Scientist: How does the starting minibinder sit on its target, RNA-free ribonuclease P from Thermodesulfovibrio yellowstonii?

Target: MINFFRKKRKIVLDTSVFINPDIRNFFGENPEKAIEEFIKIAKRAKNLEFYIPSTVFKELMYFVDEKKIPKDFYFLIRIKSPDKHRSVCPAIFFYELVEEMRQRINKGLRVAENAVRNVNQKDADEIIKDLRKKYREALREGIIDSKEDVDLIFLSMELQATLITGDQGLIKWADKLGIEWIVPEKFKDFLLSAIG

Starting design: SGDYELPAENLYAFFENPEAIRGKERLKEKFYELDQEFEADPTPENFERVLNEFSEAFKQLVLKYFGLTDSQKKGLKRLVEEIKEAKREEYYNS

Predicted structure:
């Protein structure tokens, strides 16, 4: 490996890093504090560039007070949308936007089987409540259904970037397209490892 | 081949083109209805019917809204049949 020029690694961010309570708590108690901590660490990280699609950035601005965001955030974050006119995508992605029958059918069957196994161990109302909850969860797993998610994928592909995501639908698409990804739970450690 | 690729702007039409959006939403509603029908009577016959109906409706949606070359149309048809076979394998082995 030749190290006479340090190549910048490009990072595409999902809003969940700053707004999802289970994830942002690695950075701060609320979105604004999470952004502040991100800035503090990211300014020290070497050879990283940070990108957010404009649709994803607008989504973030619904959850934060823009007046409380330090100006340094706007210098660290590059707002960029993918060039959809110069890209292609596998035709399978068109199918996956509208089709989930295989996953839903199989998971629905597993949920029903588990409810039957519990019939002598729990009362009927508890079994019905648990069945309904788990069936709804099975129907939603692994779905890409938003323009924001598609923008994250295609921007990451265009930039040859690493995508920060824990969304299983995004991860499936990233794997099919050869996009590197890091779960948000590890993102802070990733940033800290880049401090030189 | 793994080169059944379409222009990315065609995918974005499902979010930006009103006719394609309505088509996508009707297809998702059809899937929900078919899924409920299968849930109520989960026989292999109903699995095959639901699979075939959705796959055909998807294929027609793509053909209607995208100007595909003959090669791309052939690739779409092969892809749809490969997906159907994969879903059959999963269902009958589950």
């Amino acid at each position: 490996m030749i190290n006479f020029f340090r190549k910048k690694r490009k990072i595409v961010l999902d809003t969940s890093v700053f707004i999802n309570p289970d994830i942002r708590n690695f950075f701060g108690e609320n979105p604004e504090k999470a952004i502040e901590e991100f800035i503090k660490i990211a300014k020290r990280a070497k050879n990283l560039e940070f990108y957010i699609p404009s649709t994803v950035f607008k989504e973030l601005m619904y959850f934060v007070d823009e007046k409380k965001i330090p100006k340094d955030f706007y210098f660290l974050i590059r707002i960029k949308s993918p060039d959809k006119h110069r890209s292609v995508c596998p035709a399978i992605f068109f199918y996956e936007l509208v089709e989930e029958m295989r996953q839903r059918i199989n998971k629905g069957l597993r949920v029903a089987e588990n409810a039957v196994r519990n019939v002598n161990q729990k009362d009927a109302d508890e079994i019905i409540k648990d069945l309904r909850k788990k069936y709804r969860e099975a129907l939603r797993e692994g779905i890409i259904d938003s323009k924001e998610d598609v923008d994250l994928i295609f921007l990451s592909m265009e930039l040859q970037a690493t995508l920060i995501t824990g969304d299983q639908g995004l991860i499936k698409w990233a794997d099919k397209l050869g996009i590197e990804w890091i779960v948000p739970e590890k993102f802070k450690d990733f940033l800290l490892s880049a401090i030189g | 081949s793994g080169d059944y690729e379409l222009p990315a702007e065609n995918l974005y039409a499902f979010f930006e083109n009103p006719e394609a959006i309505r088509g996508k939403e009707r297809l998702k509603e059809k899937f929900y209805e078919l899924d409920q029908e299968f849930e109520a009577d989960p026989t292999p016959e109903n699995f095959e019917r639901v699979l075939n109906e959705f796959s055909e409706a998807f294929k027609q949606l793509v053909l209607k809204y995208f100007g595909l070359t003959d090669s791309q149309k052939k690739g779409l048809k092969r892809l749809v049949e490969e997906i159907k076979e994969a879903k059959r394998e999963e269902y009958y082995n589950s």

Colleague: Its N-terminal loop and short strand pair backbone to backbone with the target between Lys84 and Ala91. From the binder's first helix, Leu11, Tyr12 and Phe15 cover a patch including target Phe94, Leu97, Val150 and Phe154. Its other helices lean on the target helix bearing Tyr95 and Val98. These structures are computed, and every verdict on binding comes from a prediction rather than a measurement.

Scientist: What does A8M+K28L+F54R do?

Colleague: Binder Ala8 touches target Ser87 and Phe154, Lys28 has no lasting partner, and Phe54 rests on target Tyr95. The variant ranks higher and becomes the incumbent. Met8 adds target Lys84 and Val88, while Leu28 meets target Met101, Arg102 and Ile105. The extra nonpolar packing may outweigh placing Arg54 near the target's likewise positive Arg102.

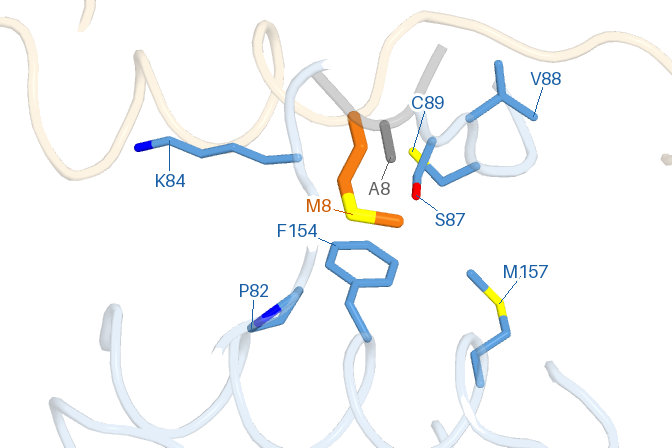
A8M near target Lys84, Val88 and Phe154, with the old side chain gray, the new orange and target residues blue. In every panel, a dashed line is a polar contact in that particular model; some don't hold up in repeat predictions, and the text doesn't count them.

Scientist: And Y12H+F15W on that incumbent?

Colleague: Binder Tyr12 lies against target Lys84, Lys147, Val150 and Phe154 and hydrogen-bonds to Asp151, while Phe15 contacts target Leu97 and Val150. The swaps are expected to hurt. No reliable pose emerges, so a poor fit of the resized rings is only a guess.

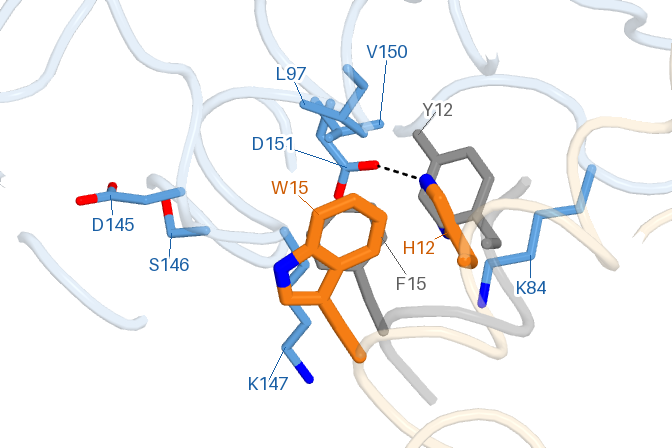
Y12H+F15W beside target Leu97, Val150 and Asp151.

Scientist: What about M8W+E9Y+Y12W?

Colleague: Binder Met8 and Glu9 pair with the backbone of target Ser87 and Lys84, and Tyr12 bonds to target Asp151. This ranks far lower. The binder's placement is uncertain, though the bulky rings could crowd the site.

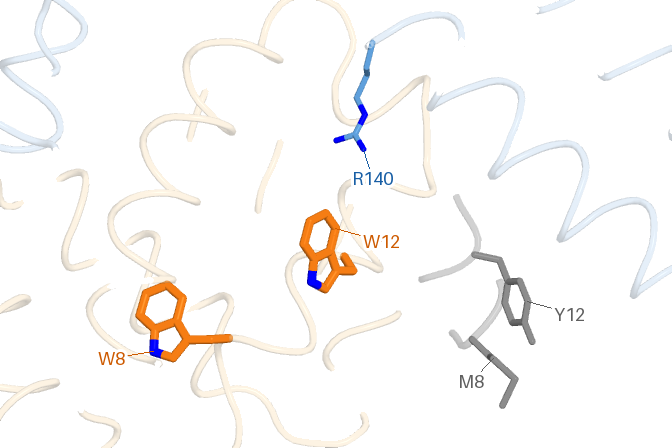
M8W and Y12W, with the old binder laid onto the new pose and target Arg140 drawn.

Scientist: How does Y12I+Y32F fare?

Colleague: Binder Tyr12 occupies the site by target Asp151, and Tyr32 touches target Leu109. The modelled interaction gets much weaker, with no dependable pose. Isoleucine has neither a ring nor a hydroxyl, which makes it the likelier cause.

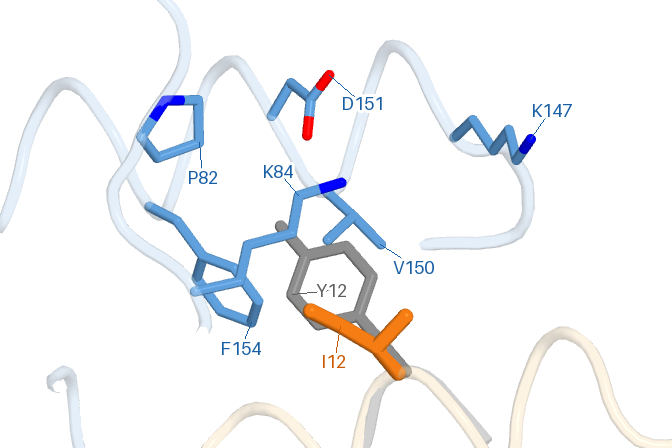
Y12I among target Lys84, Asp151 and Phe154.

Scientist: What happens with L6V+M8I+L79V?

Colleague: Binder Leu6 touches target Ala91 and Phe94, Met8 lies along target Ser87 and Val88, and Leu79 meets target Ala91 and Ile92. The predicted effect is about neutral, so the incumbent stays. Val6 gives up Phe94, Val79 gives up Ala91, and Ile8 adds target Cys89. Backbone pairing survives at binder positions 6 and 8, perhaps explaining the tolerance.

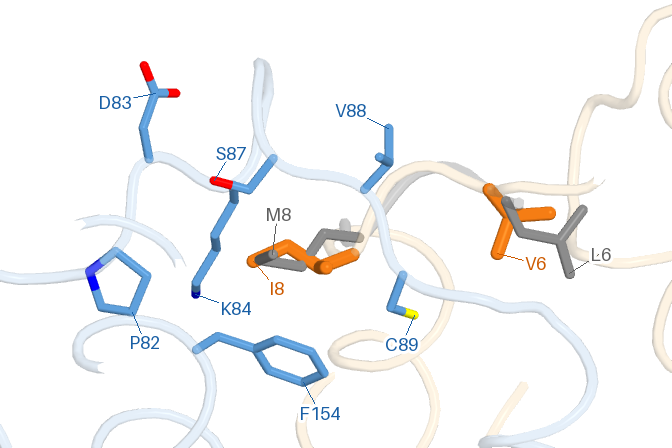
L6V and M8I near target Ser87, Val88 and Cys89.

Scientist: And P7Y+Y12I?

Colleague: Binder Pro7 only grazes target Ser87 and Val88, whereas Tyr12 nestles against target Val150 and Phe154. The variant ranks far lower, and its pose is unresolved. Y12I has now fared badly with different partners, pointing toward the lost tyrosine.

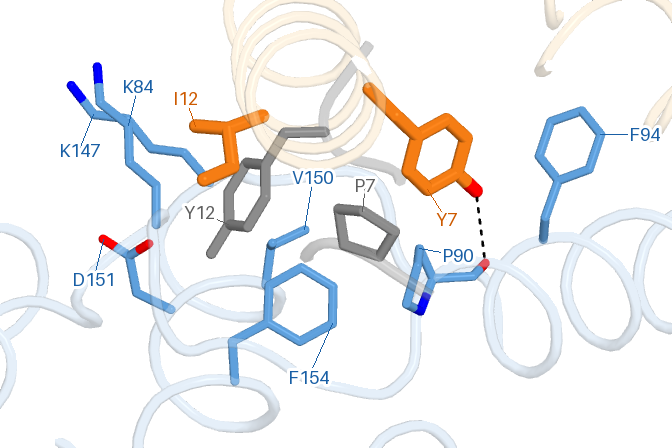
P7Y+Y12I with target Pro90, Phe94 and Asp151.

Scientist: What of L6P+E16D+F31Y?

Colleague: Binder Leu6 pairs with target Cys89, Glu16 forms salt bridges with target Lys84 and Lys147, and Phe31 touches target Val98 and Arg102. The predicted effect is negative. The new contacts are unclear, but proline lacks the backbone NH used in pairing, and aspartate has less reach than glutamate.

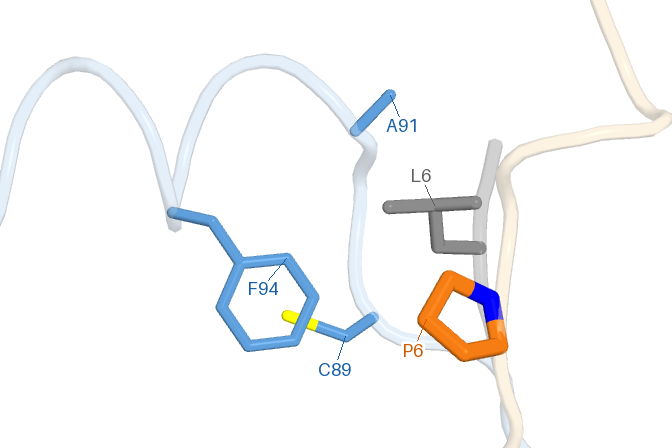
L6P beside target Cys89, Ala91 and Phe94.

Scientist: Where does M8A+L11F+Y12E land?

Colleague: Binder Met8, Leu11 and Tyr12 all touch target Phe154, with Leu11 also against target Phe93 and Phe94. The set is expected to hurt badly. There is no trustworthy pose, though glutamate near target Asp151 could add repulsion to the loss of the ring.

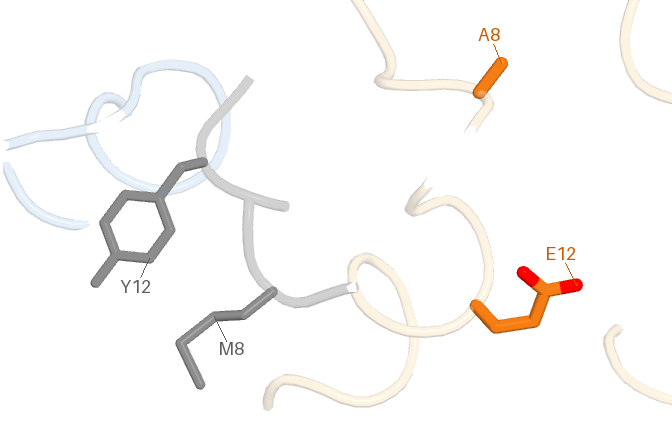
M8A and Y12E, with the old binder laid onto the new pose.

Scientist: How about S1G+L6I+M8A?

Colleague: Binder Ser1 has no persistent contact, while Leu6 and Met8 pair with target Cys89 and Ser87. It ranks about level and is not carried forward. Ile6 and Ala8 keep those backbone bonds, although alanine covers less surface. Methionine therefore seems dispensable here, and may not explain the earlier gain.

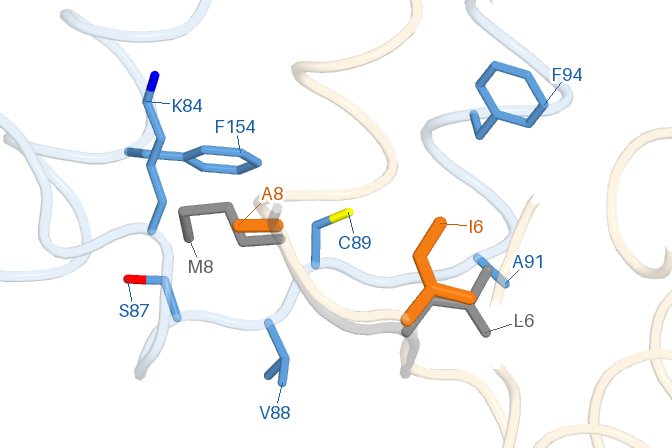
L6I and M8A along target Ser87, Cys89 and Ala91.

Scientist: What does L6V+K24F do?

Colleague: Binder Leu6 rests on target Ala91 and Phe94, and Lys24 on target Met101. The modelled interaction gets weaker, and the placement is doubtful. Since Val6 is tolerated in another combination, suspicion falls on the rigid ring of Phe24.

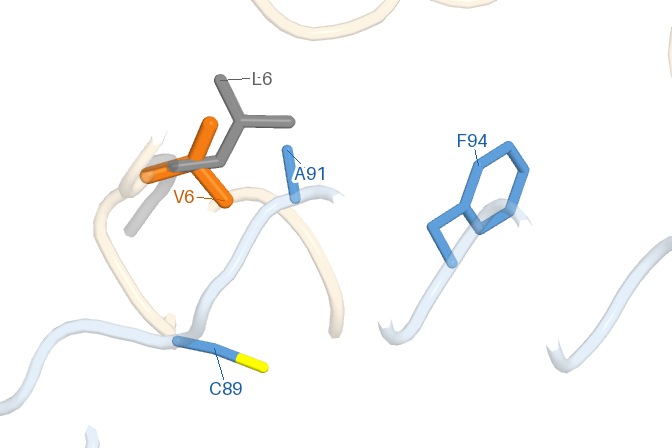
L6V near target Cys89, Ala91 and Phe94.

Scientist: And P7F+L11Y+L79I?

Colleague: Binder Pro7 brushes target Val88, Leu11 sits among target Phe93, Phe94 and Phe154, and Leu79 touches target Ala91 and Ile92. The predicted effect is strongly negative. Without a settled pose, the contacts cannot say which swap is responsible.

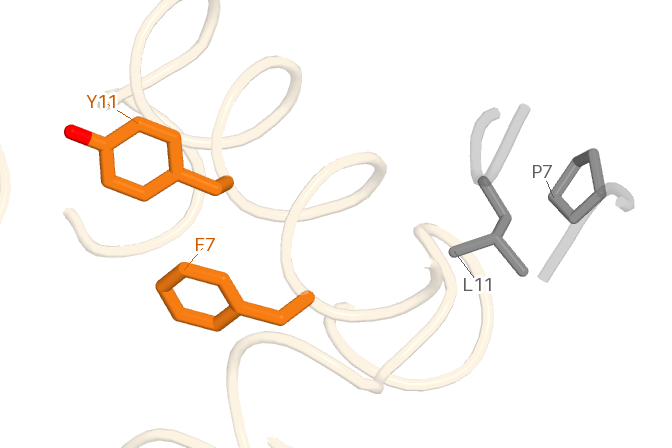
P7F and L11Y, with the old binder laid onto the new pose.

Scientist: What about E9L+K24L?

Colleague: Binder Glu9 pairs with target Lys84 and hydrogen-bonds to His85, while Lys24 leans on target Met101. This ranks far higher and becomes the incumbent. The pose shifts: Leu9 pairs with target Cys89 and lies against Ala91 and Phe94, taking over from binder Leu6. Binder Pro7 replaces Tyr4 in bonding to Ala91, and Leu24 stays on Met101. Leucine plausibly favors this new alignment by covering nonpolar surface, though neither swap is tested alone.

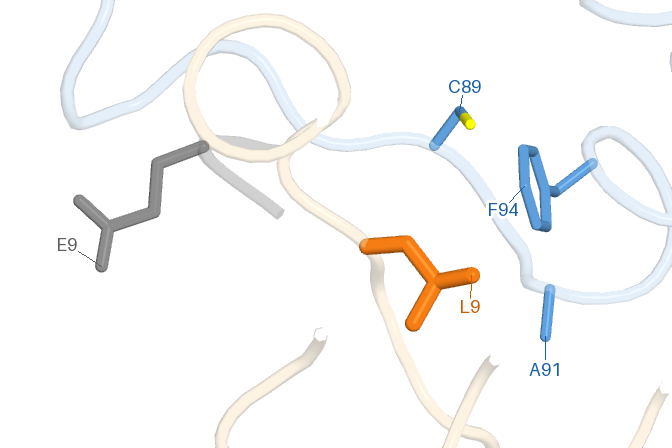
E9L by target Cys89, Ala91 and Phe94, with the old binder laid onto the new pose.

Scientist: From there, how does L11Y+Y12H+L28W fare?

Colleague: Binder Leu11 now touches target Cys89, Phe94 and Phe154. Tyr12 contacts target Pro82, Lys84, Ser87, Val150, Asp151 and Phe154, and Leu28 spans target Met101, Arg102 and Ile105. The modelled interaction gets much weaker. His12 still bonds to Asp151 but loses Pro82, Ser87 and Phe154, and Trp28 loses Arg102. Tyr11 gains hydrogen bonds, so the lost packing is the likelier explanation.

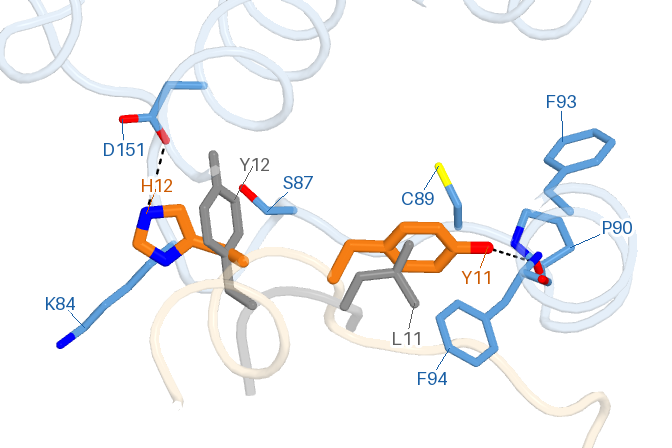
L11Y and Y12H among target Ser87, Phe94 and Asp151.

Scientist: And M8Y+L11Y+L79F?

Colleague: Binder Met8 runs along target Val88, Cys89 and Pro90, Leu11 meets target Phe94 and Phe154, and Leu79 covers target Ala91 and Ile92. The combination is expected to help, and is the new incumbent. Tyr8 keeps the same neighbours, Tyr11 makes a backbone bond to target Ser87 and touches Phe93, Val150 and Phe154, and Phe79 adds target Tyr95. The rings may together fill the interface better. Tyr11 is evidently acceptable here, with Tyr12 intact.

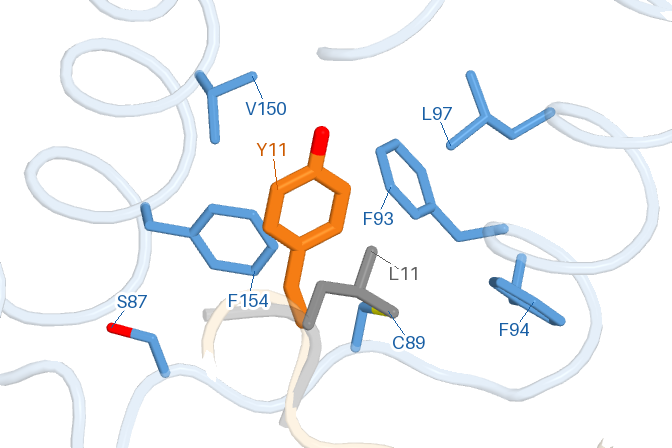
L11Y among target Ser87, Phe93, Val150 and Phe154.

Scientist: What happens with Y8M+Y12K+E16M?

Colleague: Binder Tyr8 lies along target Val88 to Pro90, Tyr12 bonds to target Asp151, and Glu16 forms a salt bridge with target Lys84. It ranks far lower. Met8 preserves its position's contacts, but Lys12 retains only target Ser87 and Met16 finds no stable partner. The emptied tyrosine site and missing charge pair probably account for it.

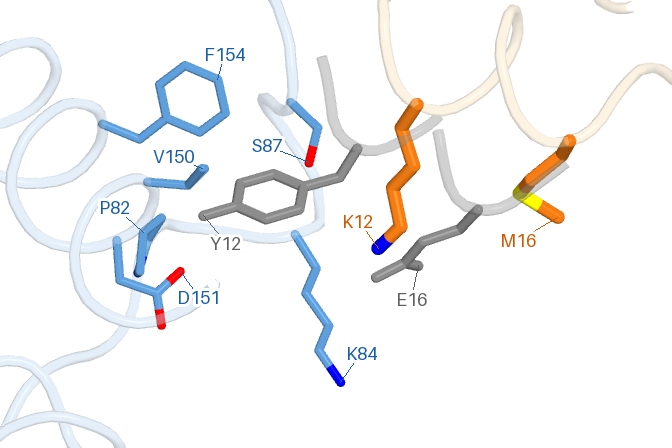
Y12K and E16M near target Lys84, Ser87 and Asp151.

Scientist: How about Y8A+Y12H?

Colleague: Binder Tyr8 covers target Val88 to Pro90, and Tyr12 reaches target Val150, Asp151 and Phe154. The predicted effect is strongly negative. Ala8 touches only Val88. His12 stays by target Lys84 and Ser87 but bonds to Lys147 instead of Asp151. Both smaller side chains surrender packing, so both may contribute.

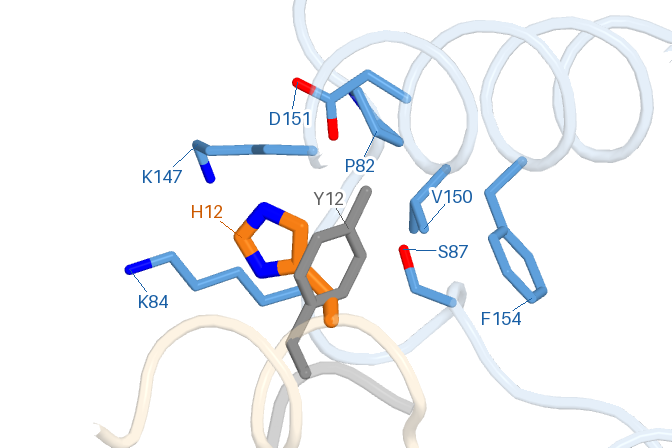
Y12H among target Lys84, Lys147 and Asp151.

Scientist: What does L28K+D35E+R54E do?

Colleague: Binder Leu28 rests on target Met101, Arg102 and Ile105. Asp35 forms a salt bridge with that arginine and bonds to target Asn106, while Arg54 sits near the same positive charge. The swaps are expected to hurt greatly. Glu54 gains a salt bridge to Arg102, but Glu35 loses its own, Lys28 leaves Arg102, and binder Phe15 parts from target Leu97 and Met101. Charge on the nonpolar patch may cost more than the new pairing returns.

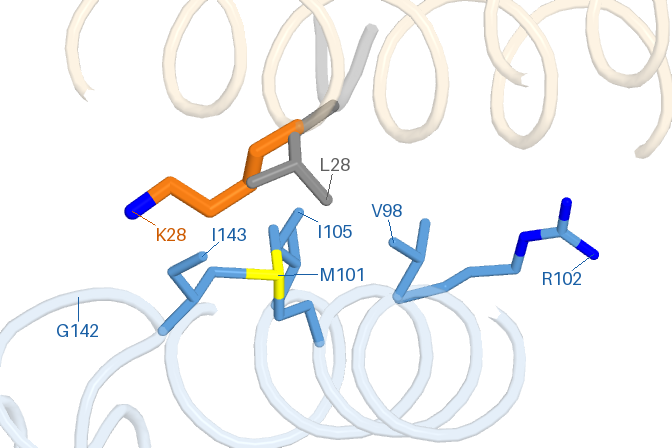
L28K beside target Met101, Arg102 and Ile105.

Scientist: Which design is best overall?

Colleague: The incumbent carrying A8Y+E9L+L11Y+K24L+K28L+F54R+L79F relative to the start. It ranks far higher than the starting design, with moderate confidence in its predicted interface.

Final design: SGDYELPYLNYYAFFENPEAIRGLERLLEKFYELDQEFEADPTPENFERVLNERSEAFKQLVLKYFGLTDSQKKGLKRFVEEIKEAKREEYYNS

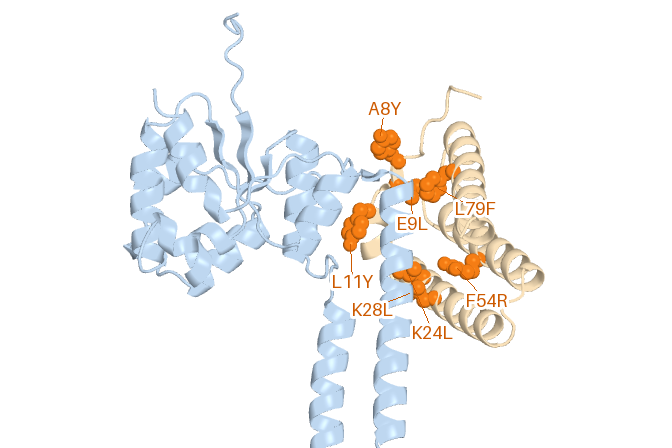
The whole final complex, target pale blue and binder pale orange, with side chains that differ from the start as orange spheres.

Scientist: So what does this target want from a binder?

Colleague: The predictions favor backbone pairing along target Ser87 to Ala91, with leucine at binder position 9 against target Phe94. Position 8 accepts several side chains. The most consistent preference is for binder Tyr12, combining broad ring packing with a hydrogen bond to target Asp151. Every variant replacing it ranks lower, though each carries other swaps too. Nearby, the favored binder has leucine or tyrosine at 11, phenylalanine at 15, and glutamate at 16 facing target Lys84.

Along the target helix, the models favor leucines at binder positions 24 and 28 around target Met101, aspartate at 35 for target Arg102 and Asn106, and a nonpolar residue such as phenylalanine at 79 by target Ile92 and Tyr95. They argue against replacing Tyr12 and, more tentatively, against proline at 6, aromatic rings at 7 or 24, and trading nonpolar packing at 28 for a salt bridge elsewhere.